Scientist: The target is a type II toxin-antitoxin system PemK/MazF family toxin from unclassified Chloroflexota.

Target sequence: MPAARGTIRSVLTADRSTVGALIITNDRWNARMPSVGVIAIRRSVDPGEAPYATRLDAGSFAVAPRLVSVLAPEDADSPLGSLVSVISPAELEAVEDRLCSFLQLPGVLGPIPRQVRALYARDPYPVWGDIYLADPLIGGERKRYVVVSPNAWNSVAPTATIVRTTTATKHDHVAFPPVQRGKAHACCGEATSVPRNALRLASRDRPIPSTLTLGDMVSIARGIATTHQLGDAVRRAGVETL

Starting minibinder: MSYKDKKFSDFTEEDEDEFFKDFSEFILKNKDKLLILTKKTMKKAIKEYKKDPNSKYKNLYQIIKFFKLS

Structure prediction before any mutation:
Amino acid sequence: MPAARGTIRSVLTADRSTVGALIITNDRWNARMPSVGVIAIRRSVDPGEAPYATRLDAGSFAVAPRLVSVLAPEDADSPLGSLVSVISPAELEAVEDRLCSFLQLPGVLGPIPRQVRALYARDPYPVWGDIYLADPLIGGERKRYVVVSPNAWNSVAPTATIVRTTTATKHDHVAFPPVQRGKAHACCGEATSVPRNALRLASRDRPIPSTLTLGDMVSIARGIATTHQLGDAVRRAGVETL
Amino acid sequence: MSYKDKKFSDFTEEDEDEFFKDFSEFILKNKDKLLILTKKTMKKAIKEYKKDPNSKYKNLYQIIKFFKLS
């Protein structure tokens, strides 16, 4: 049975964590893909995360910057366990608004696409739209990722949110939009938060990363909005119907 | 005719289903190379990080910690 959006499942590990995971990827993704996108359910919220956290009726918080991709619960190797709860439609709508806000989707998908710039940041940080290798990953091959978290987050936070690019398909899909003139496709339902110090340049000889175009980033934002069912949140934020 | 011979704009529902089936199989075959959390890789990362905080699993452990334990 496919994982249902809006459900909270336990997380099965060897530690004593009580963290829940809220499934946020849409039903079509969850039914067809081996992974689901989940938001951490926490008992407390770090101060920098507070604008993007949703307090749930049970007293816990859905923390939108803590988004990861996990094996779907149908797989025996999934870290997701039993159903804990189903959040209300109002709670899910609030989570959608915070995730939409965190990823700056209204600004990117609006009539004049733009990113939110970090004010007066002096230290290097992973910039929205930059391409990195995530280092190290189990299994050996380095994969390319684009930074999709906002620069206000990237400039101060210990993490960045990234989306994998792949050459494994040659076919466009809204969930897998072409980037770099079609040389790769972004896997928009696999958005994941990583430590920013895990991000590596593609070559030691190049001092700055390659960057996607604004058009590519709009396509990714649309793909993220689609795969995470954030279209209504974008519209609620004042962006005309897509 | 399969989805492989068409543009996305021309996909039928069957074409989309076939595309997703093929792509899903590719992802499953390569899951250990992708940033997709599994019970096995999470346990390995925690175990190896406890042995050696500078192990190649340090970053994966930090993802797990950021998501679960902090």

All structures and binding changes here are computed predictions, not measurements.

Do the binder edits Phe19→Tyr and Ser70→Gln make it a better binder?

Colleague: No, a far worse one is predicted. In the starting design, Phe19 rests against the target's His173 and Phe176, and Ser70 hydrogen-bonds to its Arg42. The variant cannot be placed reliably on the target, so contacts don't explain the loss, and neither edit can be singled out.

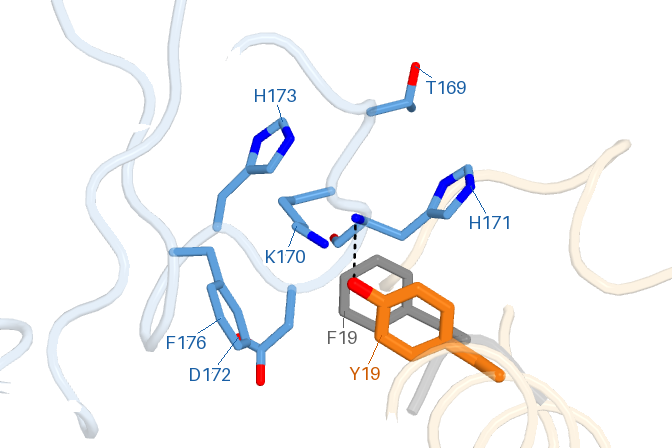
Phe19→Tyr is shown with the old side chain gray, the new one orange and target residues, including His173 and Phe176, blue. Throughout, dashed lines are the polar contacts of just the one model drawn; the description keeps to bonds found in a majority of the models.

Scientist: Back on the starting design, do Gln62→Glu and Lys68→Phe hurt or help?

Colleague: They help predicted binding, and this becomes the running best. Both lie in helix 3, where position 62 now only grazes target Pro195. Position 68 gives up a salt bridge with target Asp15, but its ring meets the target's Val11 and Ala14, and its backbone hydrogen-bonds to Asp15 and Thr18. That nonpolar patch plausibly suits a ring, though the edits aren't separated.

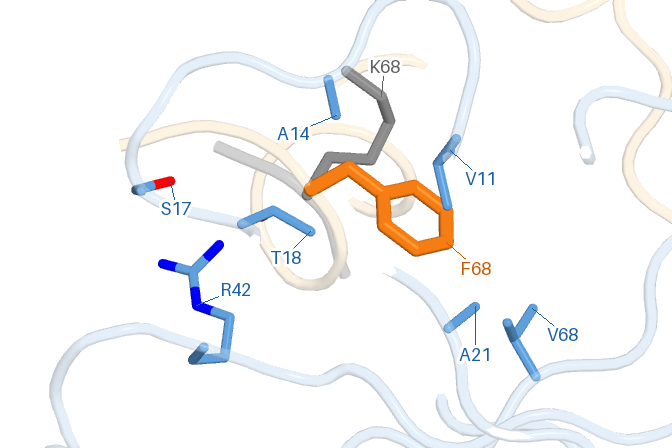
Lys68→Phe is shown with target Val11, Ala14, Thr18 and Arg42.

Scientist: Could Lys56→Trp with Ser70→Ala cost the binder some grip?

Colleague: Yes, the predicted grip loosens greatly, so both are dropped. Trp56, in a loop, adds target Pro136 to an existing contact with Leu137. Ala70 lacks serine's hydroxyl and trades hydrogen bonds with target Asp15 and Ser17 for a backbone bond to Arg42. Binder Phe68 also loses its backbone bonds, so a disturbed tail may be responsible.

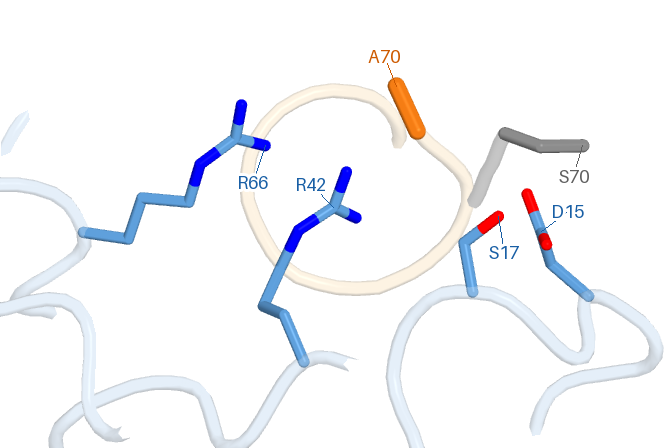
Ser70→Ala is shown with target Asp15, Ser17, Arg42 and Arg66.

Scientist: With Phe26→Tyr and Phe67→Leu, which way does binding move?

Colleague: Upward in the prediction, giving a new running best. Tyr26, in helix 1, keeps the contact with target Ala168. In helix 3, the smaller leucine retains target Arg66 and Val68 while shedding other contacts, and binder Phe68 gains target Ala40. Less bulk may let that neighboring ring settle, but either edit could account for the gain.

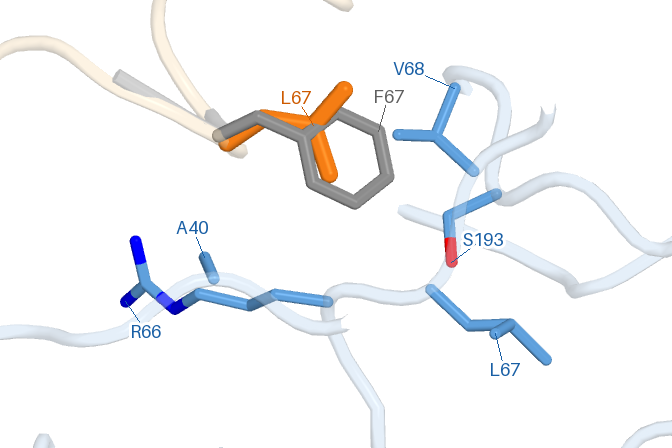
Phe67→Leu is shown with target Ala40, Arg66, Val68 and Ser193.

Scientist: Do Tyr26→Phe and Phe68→Lys improve complementarity at the interface?

Colleague: No, modelled binding worsens sharply, and neither is kept. Position 26 touches target Ala168 either way. Lys68 leaves the target's Val11, Ala14 and Ala40 and lies against Asp15 and Arg42. Losing that nonpolar contact is a likely cause, although the missing hydroxyl at position 26 may contribute.

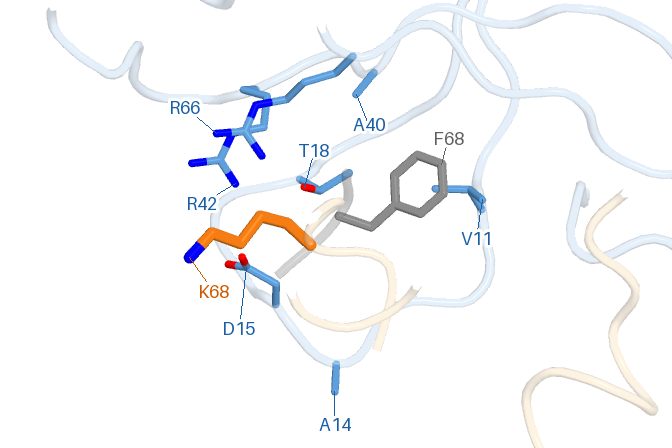
Phe68→Lys is shown with target Val11, Ala14, Asp15, Ala40 and Arg42.

Scientist: Is Lys33→Phe enhancing, neutral or detrimental for affinity?

Colleague: Strongly detrimental, by prediction, so Lys33 stays. It sits at the end of helix 1 and only brushes the target's Gly139, Gly140 and Lys143. The variant has no dependable bound structure, leaving the cause unclear. Light contact evidently doesn't guarantee that a position is free to change.

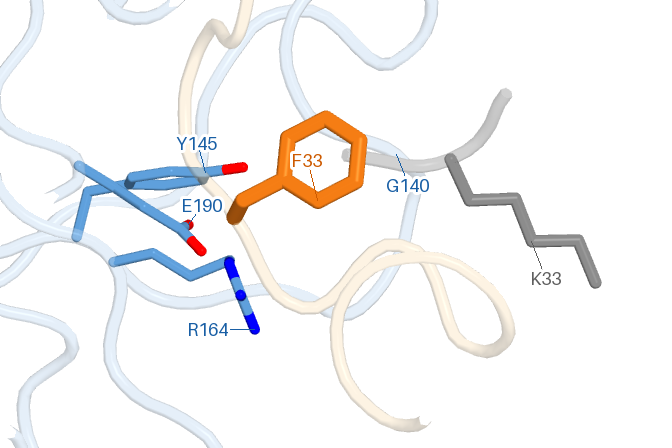
Lys33→Phe is overlaid on the earlier design's pose with target Gly140, Tyr145, Arg164 and Glu190.

Scientist: Does Leu37→Met make a better binder?

Colleague: No, it's predicted to be about the same, and leucine remains. This loop residue pairs its backbone with target Ser69 and Leu71, and methionine preserves those hydrogen bonds. It keeps target Val70 but loses Val68, which binder Phe68 picks up. The backbone pairing may matter more than the exact shape of the nonpolar side chain.

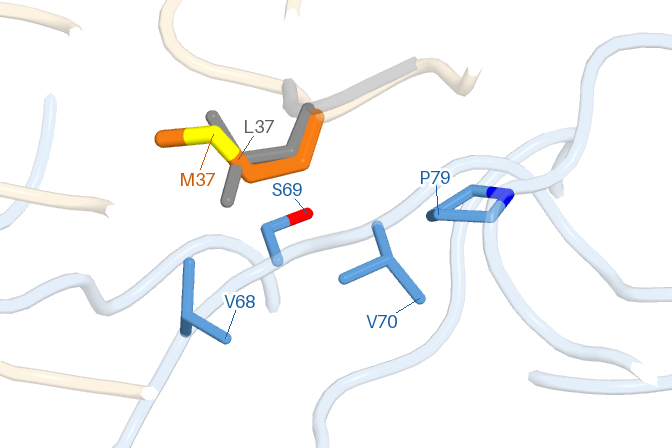
Leu37→Met is shown with target Val68, Ser69, Val70 and Pro79.

Scientist: Do Thr38→Lys and Lys56→Met hurt or help?

Colleague: They hurt computed binding badly and are discarded. In the running best, loop residue Thr38 leans on target Leu71 and hydrogen-bonds to Asp77, while Lys56 touches target Leu137. A long lysine may be unable to replace threonine's short hydrogen bond, even beside an acid. That is conjecture, with paired edits and no trustworthy placement of the variant.

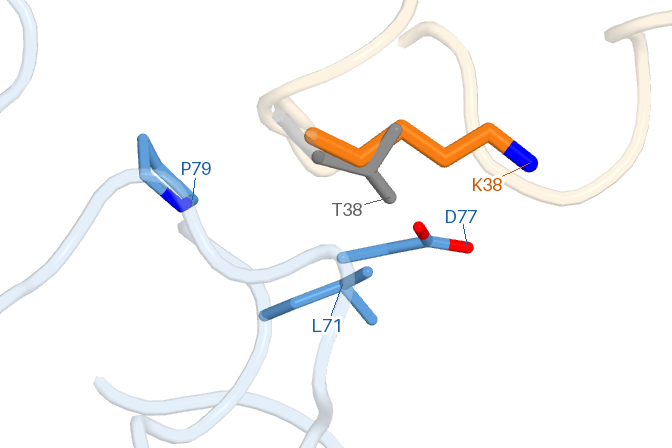
Thr38→Lys is shown with target Leu71, Asp77 and Pro79.

Scientist: Could Asn59→Asp weaken the binder's grip?

Colleague: No, the expected grip stays much as before, and Asn59 is retained. In helix 3, aspartate loses the hydrogen bond to target Asp135 and the contact with Ile138, keeps Ala198, and forms a salt bridge with Arg200. One polar interaction seems to offset the other.

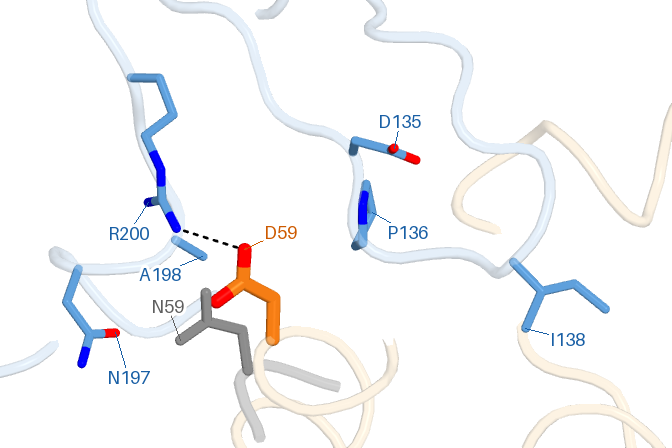
Asn59→Asp is shown with target Asp135, Ile138, Ala198 and Arg200.

Scientist: For Phe23→Glu, what is the direction of any change?

Colleague: Upward: predicted binding improves, making this the running best. This helix 1 position lets go of target Thr166, Thr169 and Cys187, but still touches Met33 and Phe176 and gains a salt bridge with Lys170. That pairing apparently outweighs the nearby negative charge of target Glu190 and the contacts that binder Glu16 and Phe19 lose with target His173.

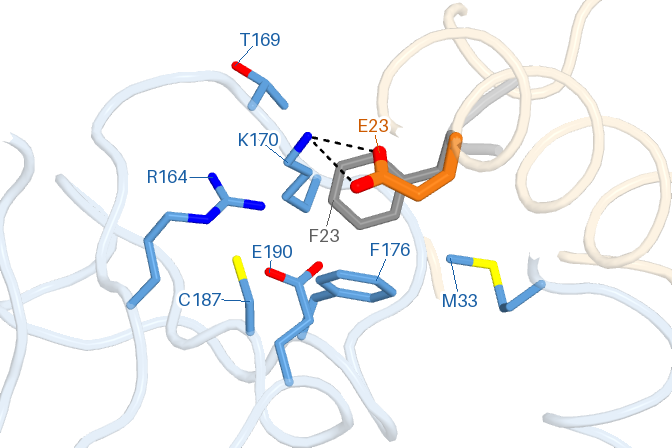
Phe23→Glu is shown with target Met33, Lys170, Phe176 and Glu190.

Scientist: Do Phe8→Tyr and Phe68→Lys improve the fit to the target?

Colleague: No, predicted binding worsens, so both phenylalanines stay. Tyr8, in the opening loop, keeps target His173 and Val174 but loses Asp172. Lys68 again abandons the nonpolar patch and brings its positive charge near target Arg42. Lost packing and repulsion would both fit, though Tyr8's share is unknown.

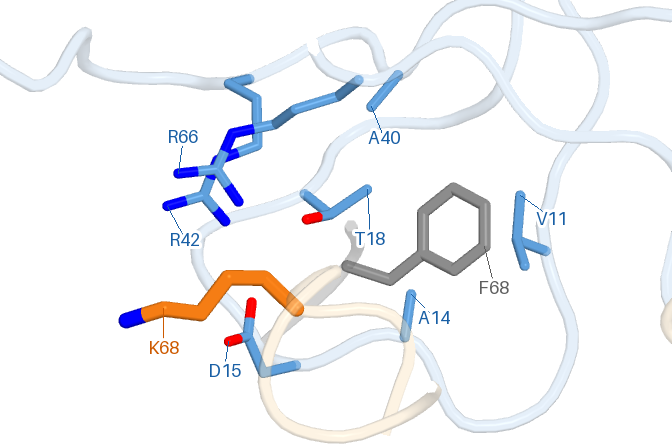
Phe68→Lys is shown with target Val11, Ala14, Thr18, Ala40 and Arg42.

Scientist: How would you classify Glu62→Leu: enhancing, neutral or detrimental?

Colleague: Neutral for predicted affinity, so Glu62 remains. Leucine lies against target Pro195, as glutamate does in the running best. Making this contact more hydrophobic appears to offer little.

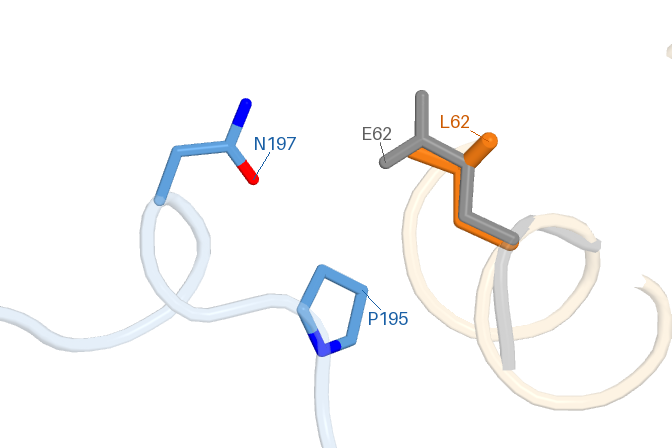
Glu62→Leu is shown with target Pro195 and Asn197.

Scientist: Is the binder any better with its Leu67→Asn edit?

Colleague: No, it's essentially no different in the prediction, and leucine stays. Asparagine still touches target Arg66 and Val68 and adds hydrogen bonds to Arg66 and the backbone of Ser193. Meanwhile, binder Phe66 loses packing against target Pro65 and Arg66, so gains and losses may cancel.

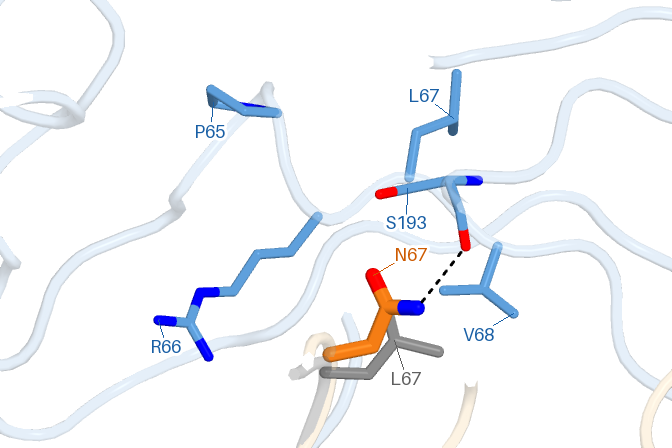
Binder Leu67→Asn is shown with target Pro65, Arg66, Val68 and Ser193.

Scientist: Does Asn59→Leu hurt or help?

Colleague: Neither, as modelled, and it isn't carried forward. In the running best, Asn59 touches only target Ala198. Leucine also reaches Asp135 and Pro195, but binder Glu62 loses its own contact with that proline. The edit seems to redistribute contact without strengthening it.

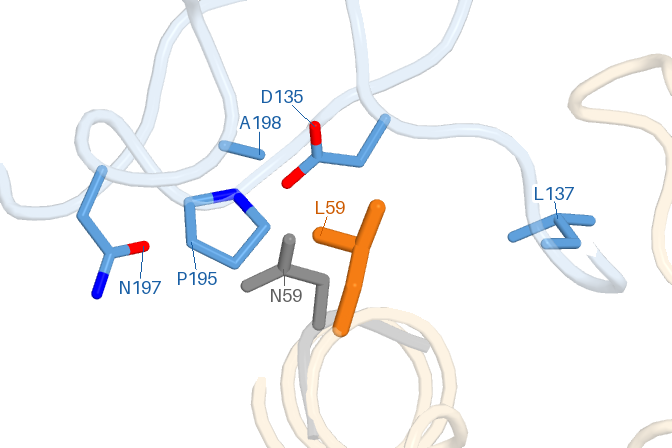
Asn59→Leu is shown with target Asp135, Pro195 and Ala198.

Scientist: Could Glu23→Arg with Leu67→Asn cost the binder some grip?

Colleague: Yes, the computed grip loosens greatly, and both are dropped. Arg23 keeps target Met33 but loses Phe176 and the Lys170 salt bridge, placing a positive charge near Lys170 and Arg164. Binder Asn67 again bonds to the backbone of target Ser193. Since that edit alone is about neutral, the charge reversal is the likely cause.

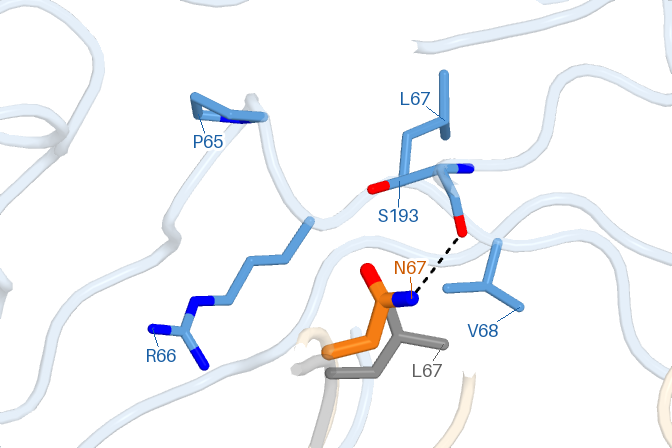
Binder Leu67→Asn is shown with target Arg66, Val68 and Ser193.

Scientist: Which way does binding go with Met42→Leu and Phe68→His?

Colleague: Steeply downward in the prediction, so the running best stands. Leu42, in helix 2, keeps target Pro79 and adds Leu12. His68 touches target Ala14 and Asp15 but loses Val11, Ala40 and the backbone bond to Thr18. A smaller, more polar ring probably suits that patch poorly, although Leu42 can't be cleared.

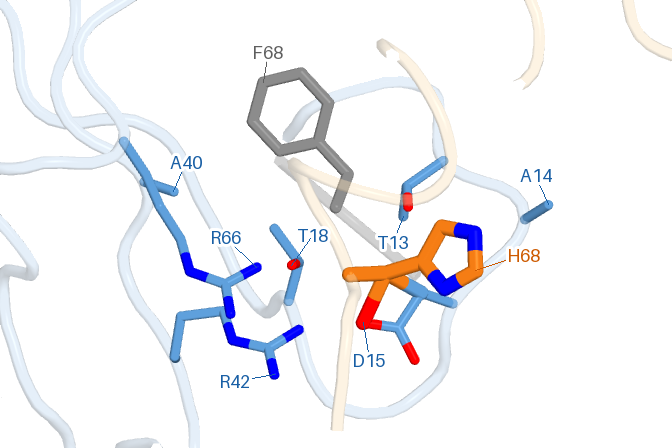
Phe68→His is shown with target Ala14, Asp15, Thr18 and Ala40.

Scientist: Does Glu62→Asp improve complementarity?

Colleague: No, predicted binding is practically unchanged, and glutamate is kept. The shorter acid still reaches target Pro195, suggesting that side-chain length matters little here.

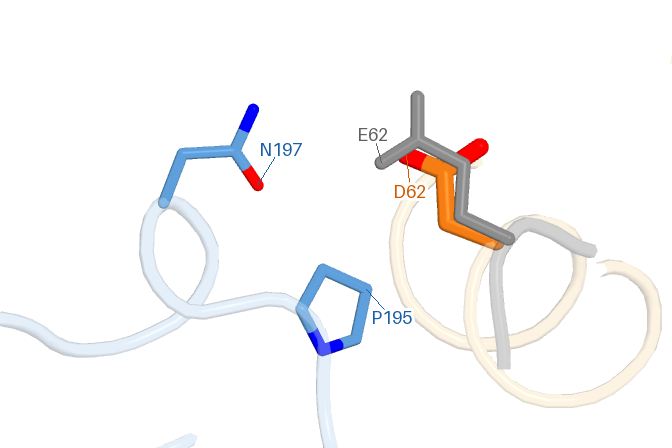
Glu62→Asp is shown with target Pro195 and Asn197.

Scientist: Is Glu62→Lys enhancing, neutral or detrimental?

Colleague: Neutral, as computed, so it isn't adopted. Lysine also rests on target Pro195, while binder Leu69 loses a backbone bond to target Arg42. With acidic, basic and nonpolar residues faring alike, position 62 seems largely indifferent to charge.

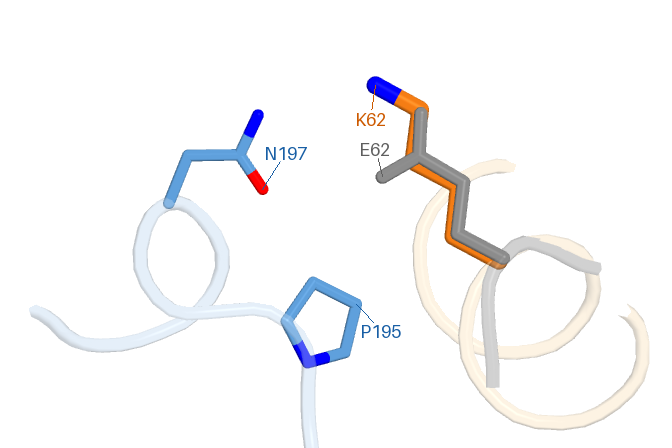
Glu62→Lys is shown with target Pro195 and Asn197.

Scientist: Which design is best overall?

Colleague: The one carrying Phe23→Glu, Phe26→Tyr, Gln62→Glu, Phe67→Leu and Lys68→Phe. It is predicted to bind far better than the start, with a confidently modelled interface.

Final sequence: MSYKDKKFSDFTEEDEDEFFKDESEYILKNKDKLLILTKKTMKKAIKEYKKDPNSKYKNLYEIIKFLFLS

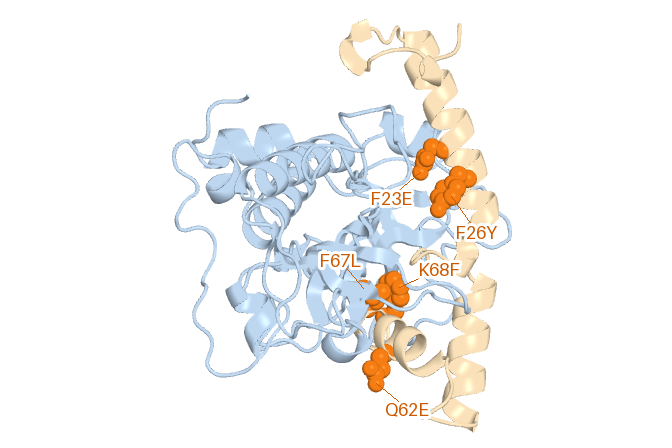
The whole final complex shows the target in pale blue, the binder in pale orange and side chains that differ from the start as orange spheres.

Scientist: What does this target want from a binder?

Colleague: The predictions favor contact across three regions. In helix 1, they favor an acid at binder position 23, facing target Lys170, which is the clearest gain from a single edit. Beside it, the binder's aromatic Phe19 and Phe20 cover target Phe176.

In the central loop, the best design uses nonpolar side chains at positions 34 to 37, backbone pairing with target Ser69 and Leu71, and a hydrogen bond from binder Thr38 to target Asp77.

At the C-terminal end, the predictions favor phenylalanine at position 68, against target Val11, Ala14 and Ala40. Binder Ile63 and Phe66 add nonpolar contact, and Ser70 bonds to target Asp15 and Ser17. Binder positions 59 and 62 tolerate varied chemistry, 37 accepts methionine, and 67 accepts leucine or asparagine.

They disfavor arginine at 23, phenylalanine at 33, and lysine or histidine at 68, although the evidence at 68 comes from paired edits. Replacements at 8, 19, 38, 42, 56 and 70 appear only in losing pairs, so they call for caution while their individual effects remain unknown.